Student: The target is bacterial small ribosomal subunit protein uS8.

Target sequence: MAVTDPIADYLTRIRNAQIAGHRVVIIPASKTKKRMTEILYDQGYILKYKFDDEAGKGKQGEISIALKYEKDSKRPVIRKLIRVSKPGLRQYVGADALPRVINGLGIAIVSTSHGLMTDKQARKDNVGGEVLCYVY

Starting minibinder sequence: DEELARLAEQLSADELERLLRANGELRERFIRAMERFIATPEGKRDFMNPALAGLDNPETRAAFIAFARQQ

All structures and binding effects here are predicted by computation, not measured in experiments.

The first trial is E17M/L52H. What do these replacements do?

Tutor: Binder E17, in helix 2, forms salt bridges with target R100 and K120 and rests against G104, while binder loop residue L52 touches target Y134. Predicted binding is greatly reduced, so the starting design remains the current lead. M17 lies against target N103 and L105, H52 has no stable contact, and the binder shifts, losing its D14 salt bridge and A13 backbone hydrogen bond. Removing an acid beside two basic residues is a plausible cause, though H52 may contribute.

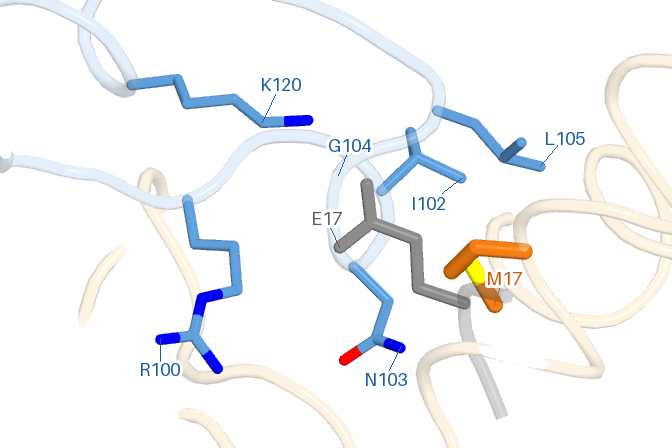
E17M near target R100, N103, L105 and K120, with the old side chain gray, the new one orange and target residues blue. The close-ups each come from a single predicted structure, whose polar contacts are dashed; the text follows the consensus of the predictions, so the two can differ.

Student: What about K44A/A63R?

Tutor: These binder residues, in helices 4 and 5, have no lasting contact with the target. Predicted binding is essentially unchanged, and the pair is not kept. Neither new side chain engages the target, which probably explains the tolerance.

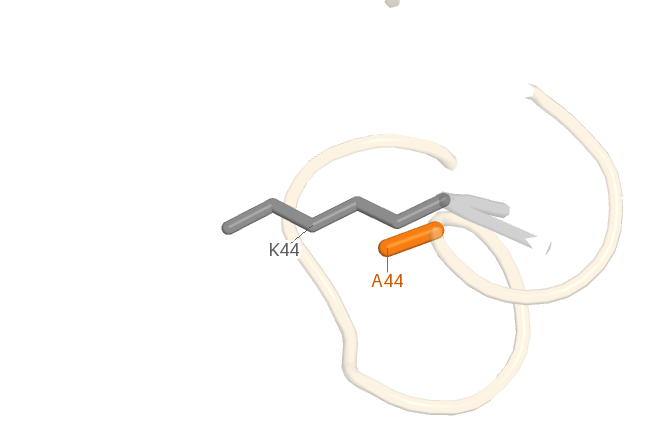
K44A, with no target residue close enough to draw.

Student: And E17Q alone, at the glutamate that pairs with target R100 and K120?

Tutor: Predicted affinity falls sharply, and E17 stays. The variant cannot be placed reliably on the target. Glutamine is about the size of glutamate but neutral, which suggests that the negative charge matters here.

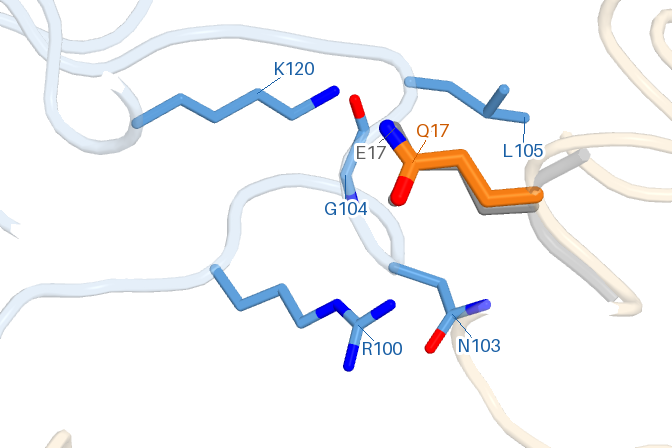
E17Q laid onto the earlier design's pose, near target R100, G104 and K120.

Student: What happens with F37W?

Tutor: Binder F37, in helix 3, has no stable target contact. Predicted binding is improved, and this becomes the current lead. W37 does not engage the target either, so the contacts don't explain the gain. Binder E17 even loses its salt bridge to target R100, suggesting that this particular pairing is dispensable.

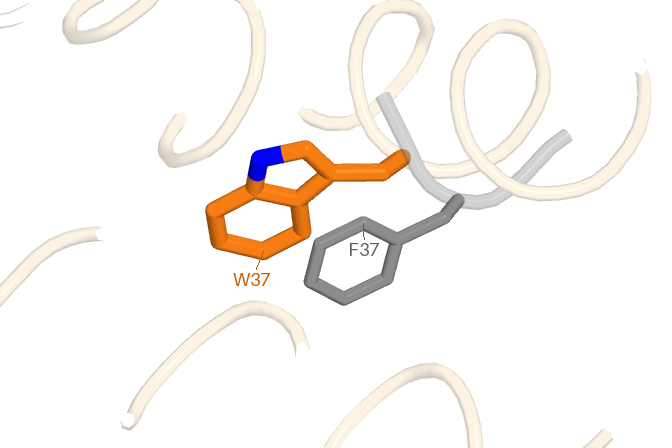
F37W, with no target residue within drawing distance.

Student: How does R32Q/I65V fare on top of that?

Tutor: Binder R32, in helix 3, sits near another positive charge, target R75; binder I65, in helix 5, has no regular target partner. Predicted affinity rises, and both replacements are carried forward. Neither new residue holds a target contact, but binder F47 now meets target I102. Relief of charge repulsion may help, although the trial cannot separate Q32 from V65.

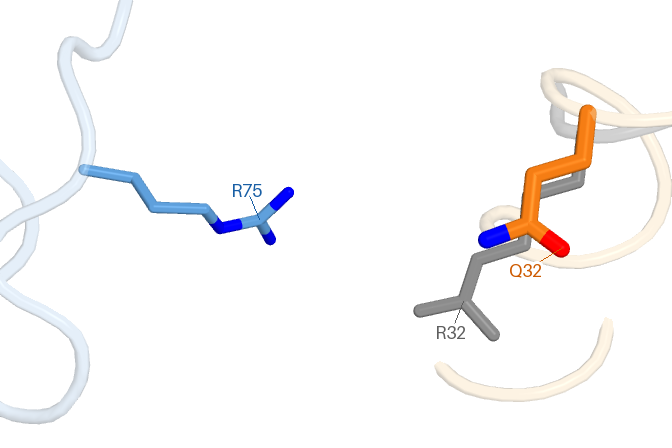
R32Q beside target R75.

Student: What does R21I do?

Tutor: Binder R21, in helix 2, hydrogen-bonds to the backbone of target G104, leans on L105 and lies near the positive K120. Predicted binding is about the same, so R21 stays. I21 only grazes target L105, while binder M48 gains a backbone hydrogen bond to target Q91. That bond and reduced repulsion may offset the lost contacts.

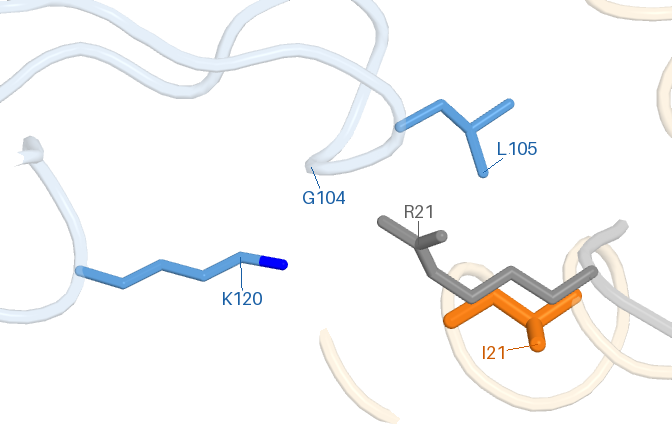
R21I with target G104, L105 and K120.

Student: And E35F, in helix 3?

Tutor: Binder E35 lies against target Y136 and hydrogen-bonds to it. The replacement is predicted to be very harmful and is dropped. F35 touches target I102 and Y136, but the hydrogen bond is gone, as is the packing of binder A13, L16 and I31 against target R100, N103 and R79, respectively. The ring seems to gain hydrophobic contact at the expense of the wider fit.

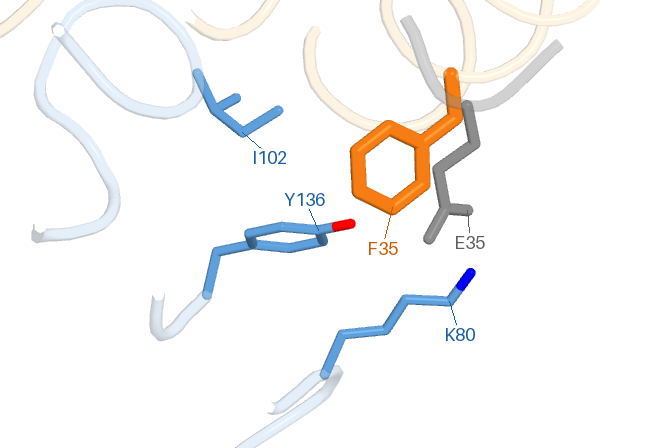
E35F among target K80, I102 and Y136.

Student: What comes of R27Q/F47V?

Tutor: Binder R27, in helix 3, rests on target L105. Binder F47, in helix 4, nestles among target I82, V101, I102 and Y134, with a backbone hydrogen bond to Y134. Predicted affinity falls steeply, and the current lead stands. Q27 only brushes L105, and V47 has no stable target contact. Valine is probably too short to fill the ring's place, though both replacements remove packing.

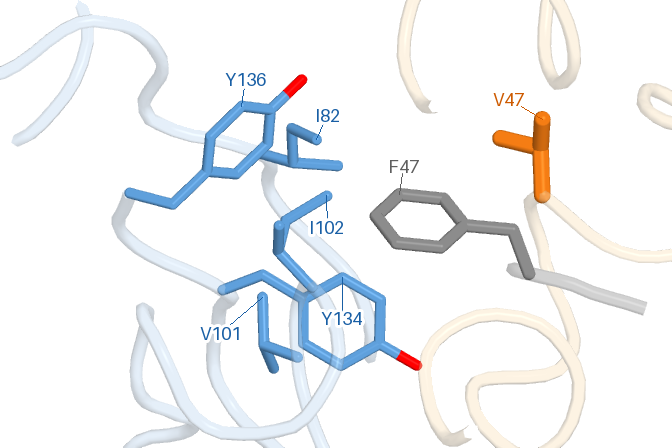
F47V with target I82, V101, I102 and Y134.

Student: How about D14H/L20Y, both in helix 2?

Tutor: Binder D14 forms a salt bridge with target R100, and binder L20 sits against target L105. Predicted binding is much reduced, so neither replacement is kept. Y20 still reaches L105, but H14 loses the bridge, and binder A13, L16 and F47 each lose a contact. The missing charge, the bulkier tyrosine or both could be responsible.

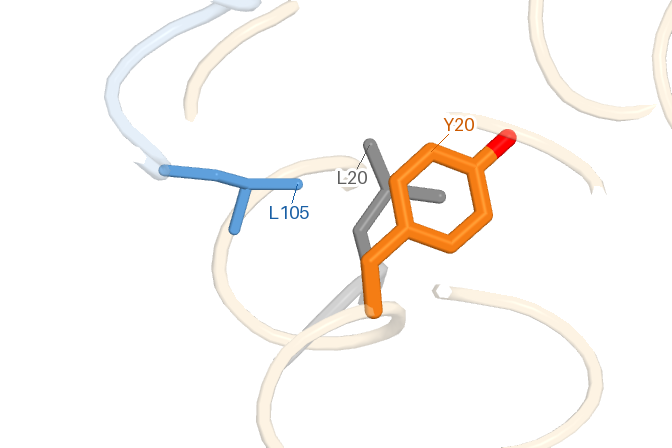
L20Y beside target L105.

Student: What is the effect of R27F/I31D?

Tutor: Both binder residues, in helix 3, touch target L105, and I31 also lies along target R79. The pair is predicted to be strongly harmful and is set aside. No dependable bound arrangement emerges. Placing a charged aspartate against a leucine is likely costly, since it must shed water, but F27 may share the blame.

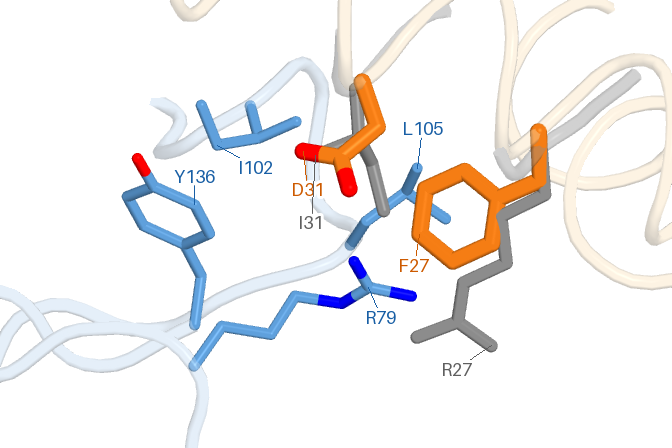
I31D and R27F laid onto the earlier design's pose, near target R79, I102, L105 and Y136.

Student: And A51V?

Tutor: Binder A51, in a loop, just skims target V93 and A97. The replacement is predicted to be harmless but brings no clear gain, so it is not adopted. V51 makes firmer contact with A97, apparently too small an addition to matter.

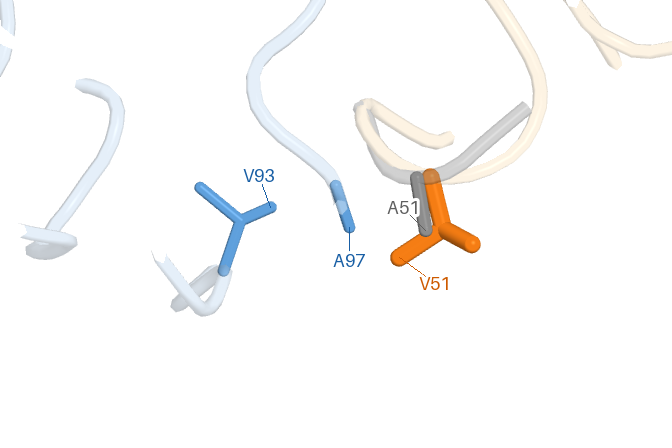
A51V with target V93 and A97.

Student: What happens with L20H/F47V?

Tutor: Binder L20 covers target L105, while binder F47 occupies the patch of target I82, V101, I102 and Y134. Predicted affinity falls a long way, leaving the current lead in place. The variant's position is too uncertain to assign contacts. Making one hydrophobic residue polar and shrinking another probably weakens two anchors at once.

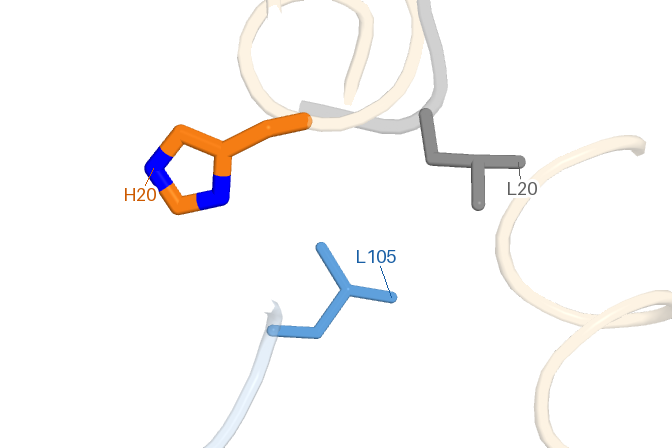
L20H laid onto the earlier design's pose, beside target L105.

Student: How does E28D/M48Q turn out?

Tutor: Binder E28, in helix 3, forms salt bridges with target R75 and R79; binder M48, in helix 4, touches target I82. Predicted binding is greatly reduced, and the pair is discarded. D28 keeps both bridges, whereas Q48 loses I82 and neighbouring binder F47 loses target I102. That points toward lost hydrophobic packing, without excluding an effect of the shorter acid.

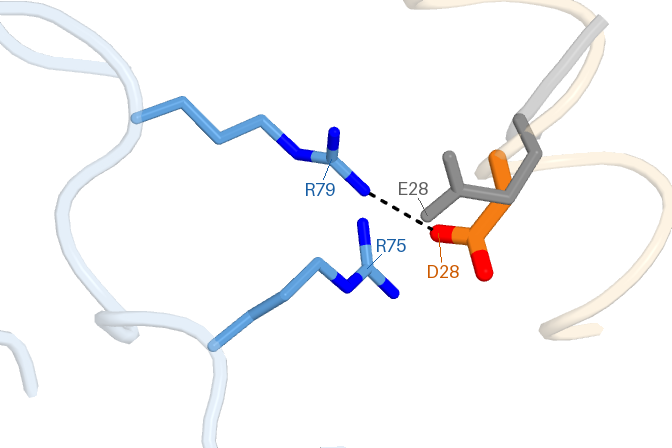
E28D with target R75 and R79.

Student: What about K44A/A51P?

Tutor: Binder K44 has no stable target contact, and A51 lightly touches target V93 and A97. Predicted affinity falls sharply, so the current lead is retained. A44 remains out of contact, while P51 grazes target P99, R100 and Y134 instead, and binder A13, L16 and F47 lose contacts. Since K44A is tolerated alongside A63R, the likelier cause is proline's restricted backbone reshaping the loop.

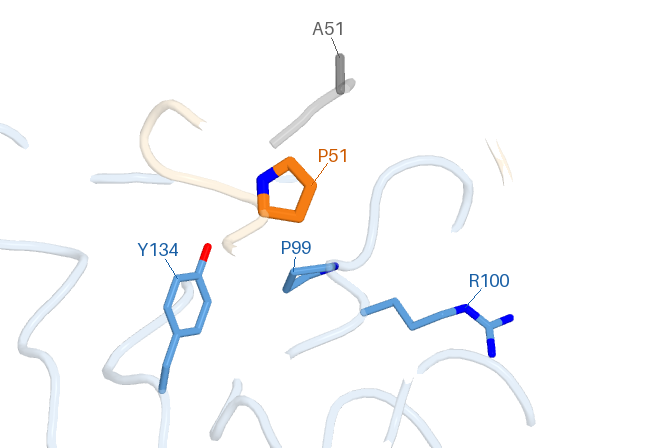
A51P near target P99, R100 and Y134, with the old binder laid onto the new pose.

Student: And L52K/A63E?

Tutor: In the current lead, neither loop residue L52 nor A63 in helix 5 keeps a target contact. The pair is predicted to be helpful and is carried forward. K52 and E63 have no stable target partners either, and binder A53 loses a backbone hydrogen bond to target R100. The contacts leave this gain unexplained.

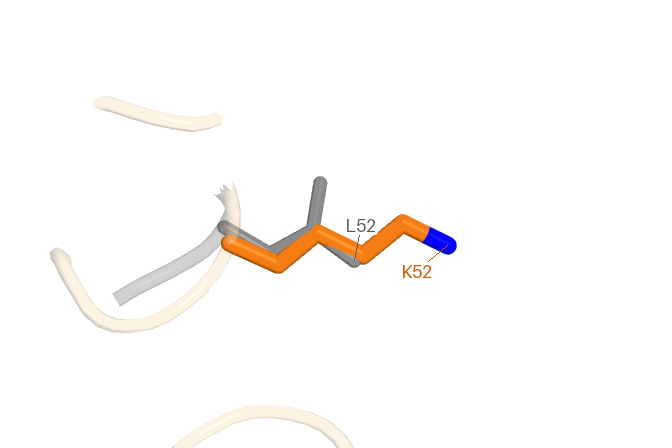
L52K, with no target residue near enough to show.

Student: What does E17W/M34W do?

Tutor: Binder E17 now touches target G104 and pairs with K120, while binder M34, in helix 3, rests on target I102. Predicted binding is severely reduced, and both replacements are rejected. The tryptophans still touch G104 and I102, but the salt bridge disappears and binder R21 loses its hold on target G104 and L105. This fits a need for negative charge at position 17, though added bulk at either site could also matter.

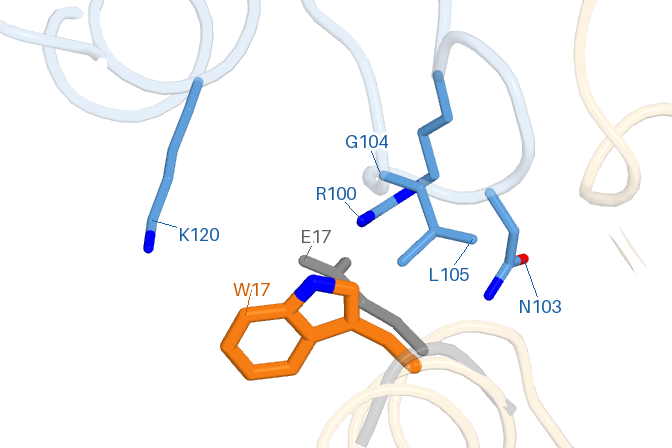
E17W near target R100, G104, L105 and K120.

Student: How about E28W/D56L?

Tutor: Binder E28 forms a salt bridge with target R79, and binder loop residue D56 lies against and pairs with target R100. Predicted affinity falls heavily, so the current lead holds. There is no trustworthy placement for this variant. Removing two acidic partners of target arginines is a likely reason, but their shares are unknown.

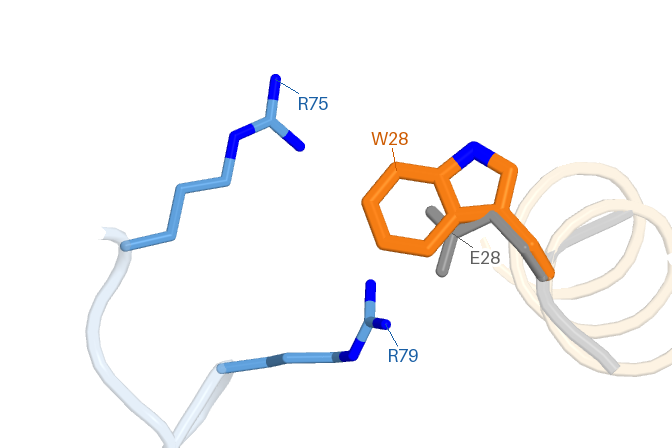
E28W laid onto the earlier design's pose, near target R75 and R79.

Student: Which design is best overall?

Tutor: The one carrying R32Q/F37W/L52K/A63E/I65V. Its predicted binding is greatly improved over the start, and its interface is modelled with confidence, although none of these five residues steadily touches the target.

Final sequence: DEELARLAEQLSADELERLLRANGELRERFIQAMERWIATPEGKRDFMNPAKAGLDNPETRAEFVAFARQQ

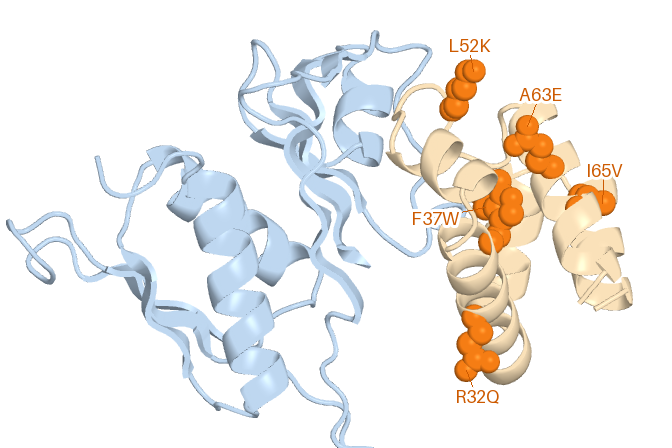
The whole final complex, with the target pale blue, the binder pale orange and side chains that differ from the start as orange spheres.

Student: So what does this target want from a binder?

Tutor: The predictions favor hydrophobic packing bordered by acids. Binder L20, F30, I31 and M34, helped by R27, cover the target loop containing I102 and L105, while binder A13 and L16 engage target N103. An aromatic binder F47 spans target I82, V101, I102 and Y134, with binder M48 adding nonpolar contact on I82. Binder P50, never varied here, meets target V84, Q91, V93, P99 and V131.

Among the acids, binder D14 and D56 pair with target R100, E17 with target K120, E28 with target R79, and E35 with target K80, besides hydrogen-bonding to target Y136. The evidence is clearest for E17 and E35, where single replacements sharply reduce predicted binding; support for the other acids and the hydrophobic anchors rests on paired replacements or modelled contacts alone.

The predictions argue against removing those acids, making the hydrophobic anchors smaller or polar, and probably putting proline at binder position 51. They favor preserving this interface and exploring positions outside it, possibly including the removal of positive charge near the target's arginines.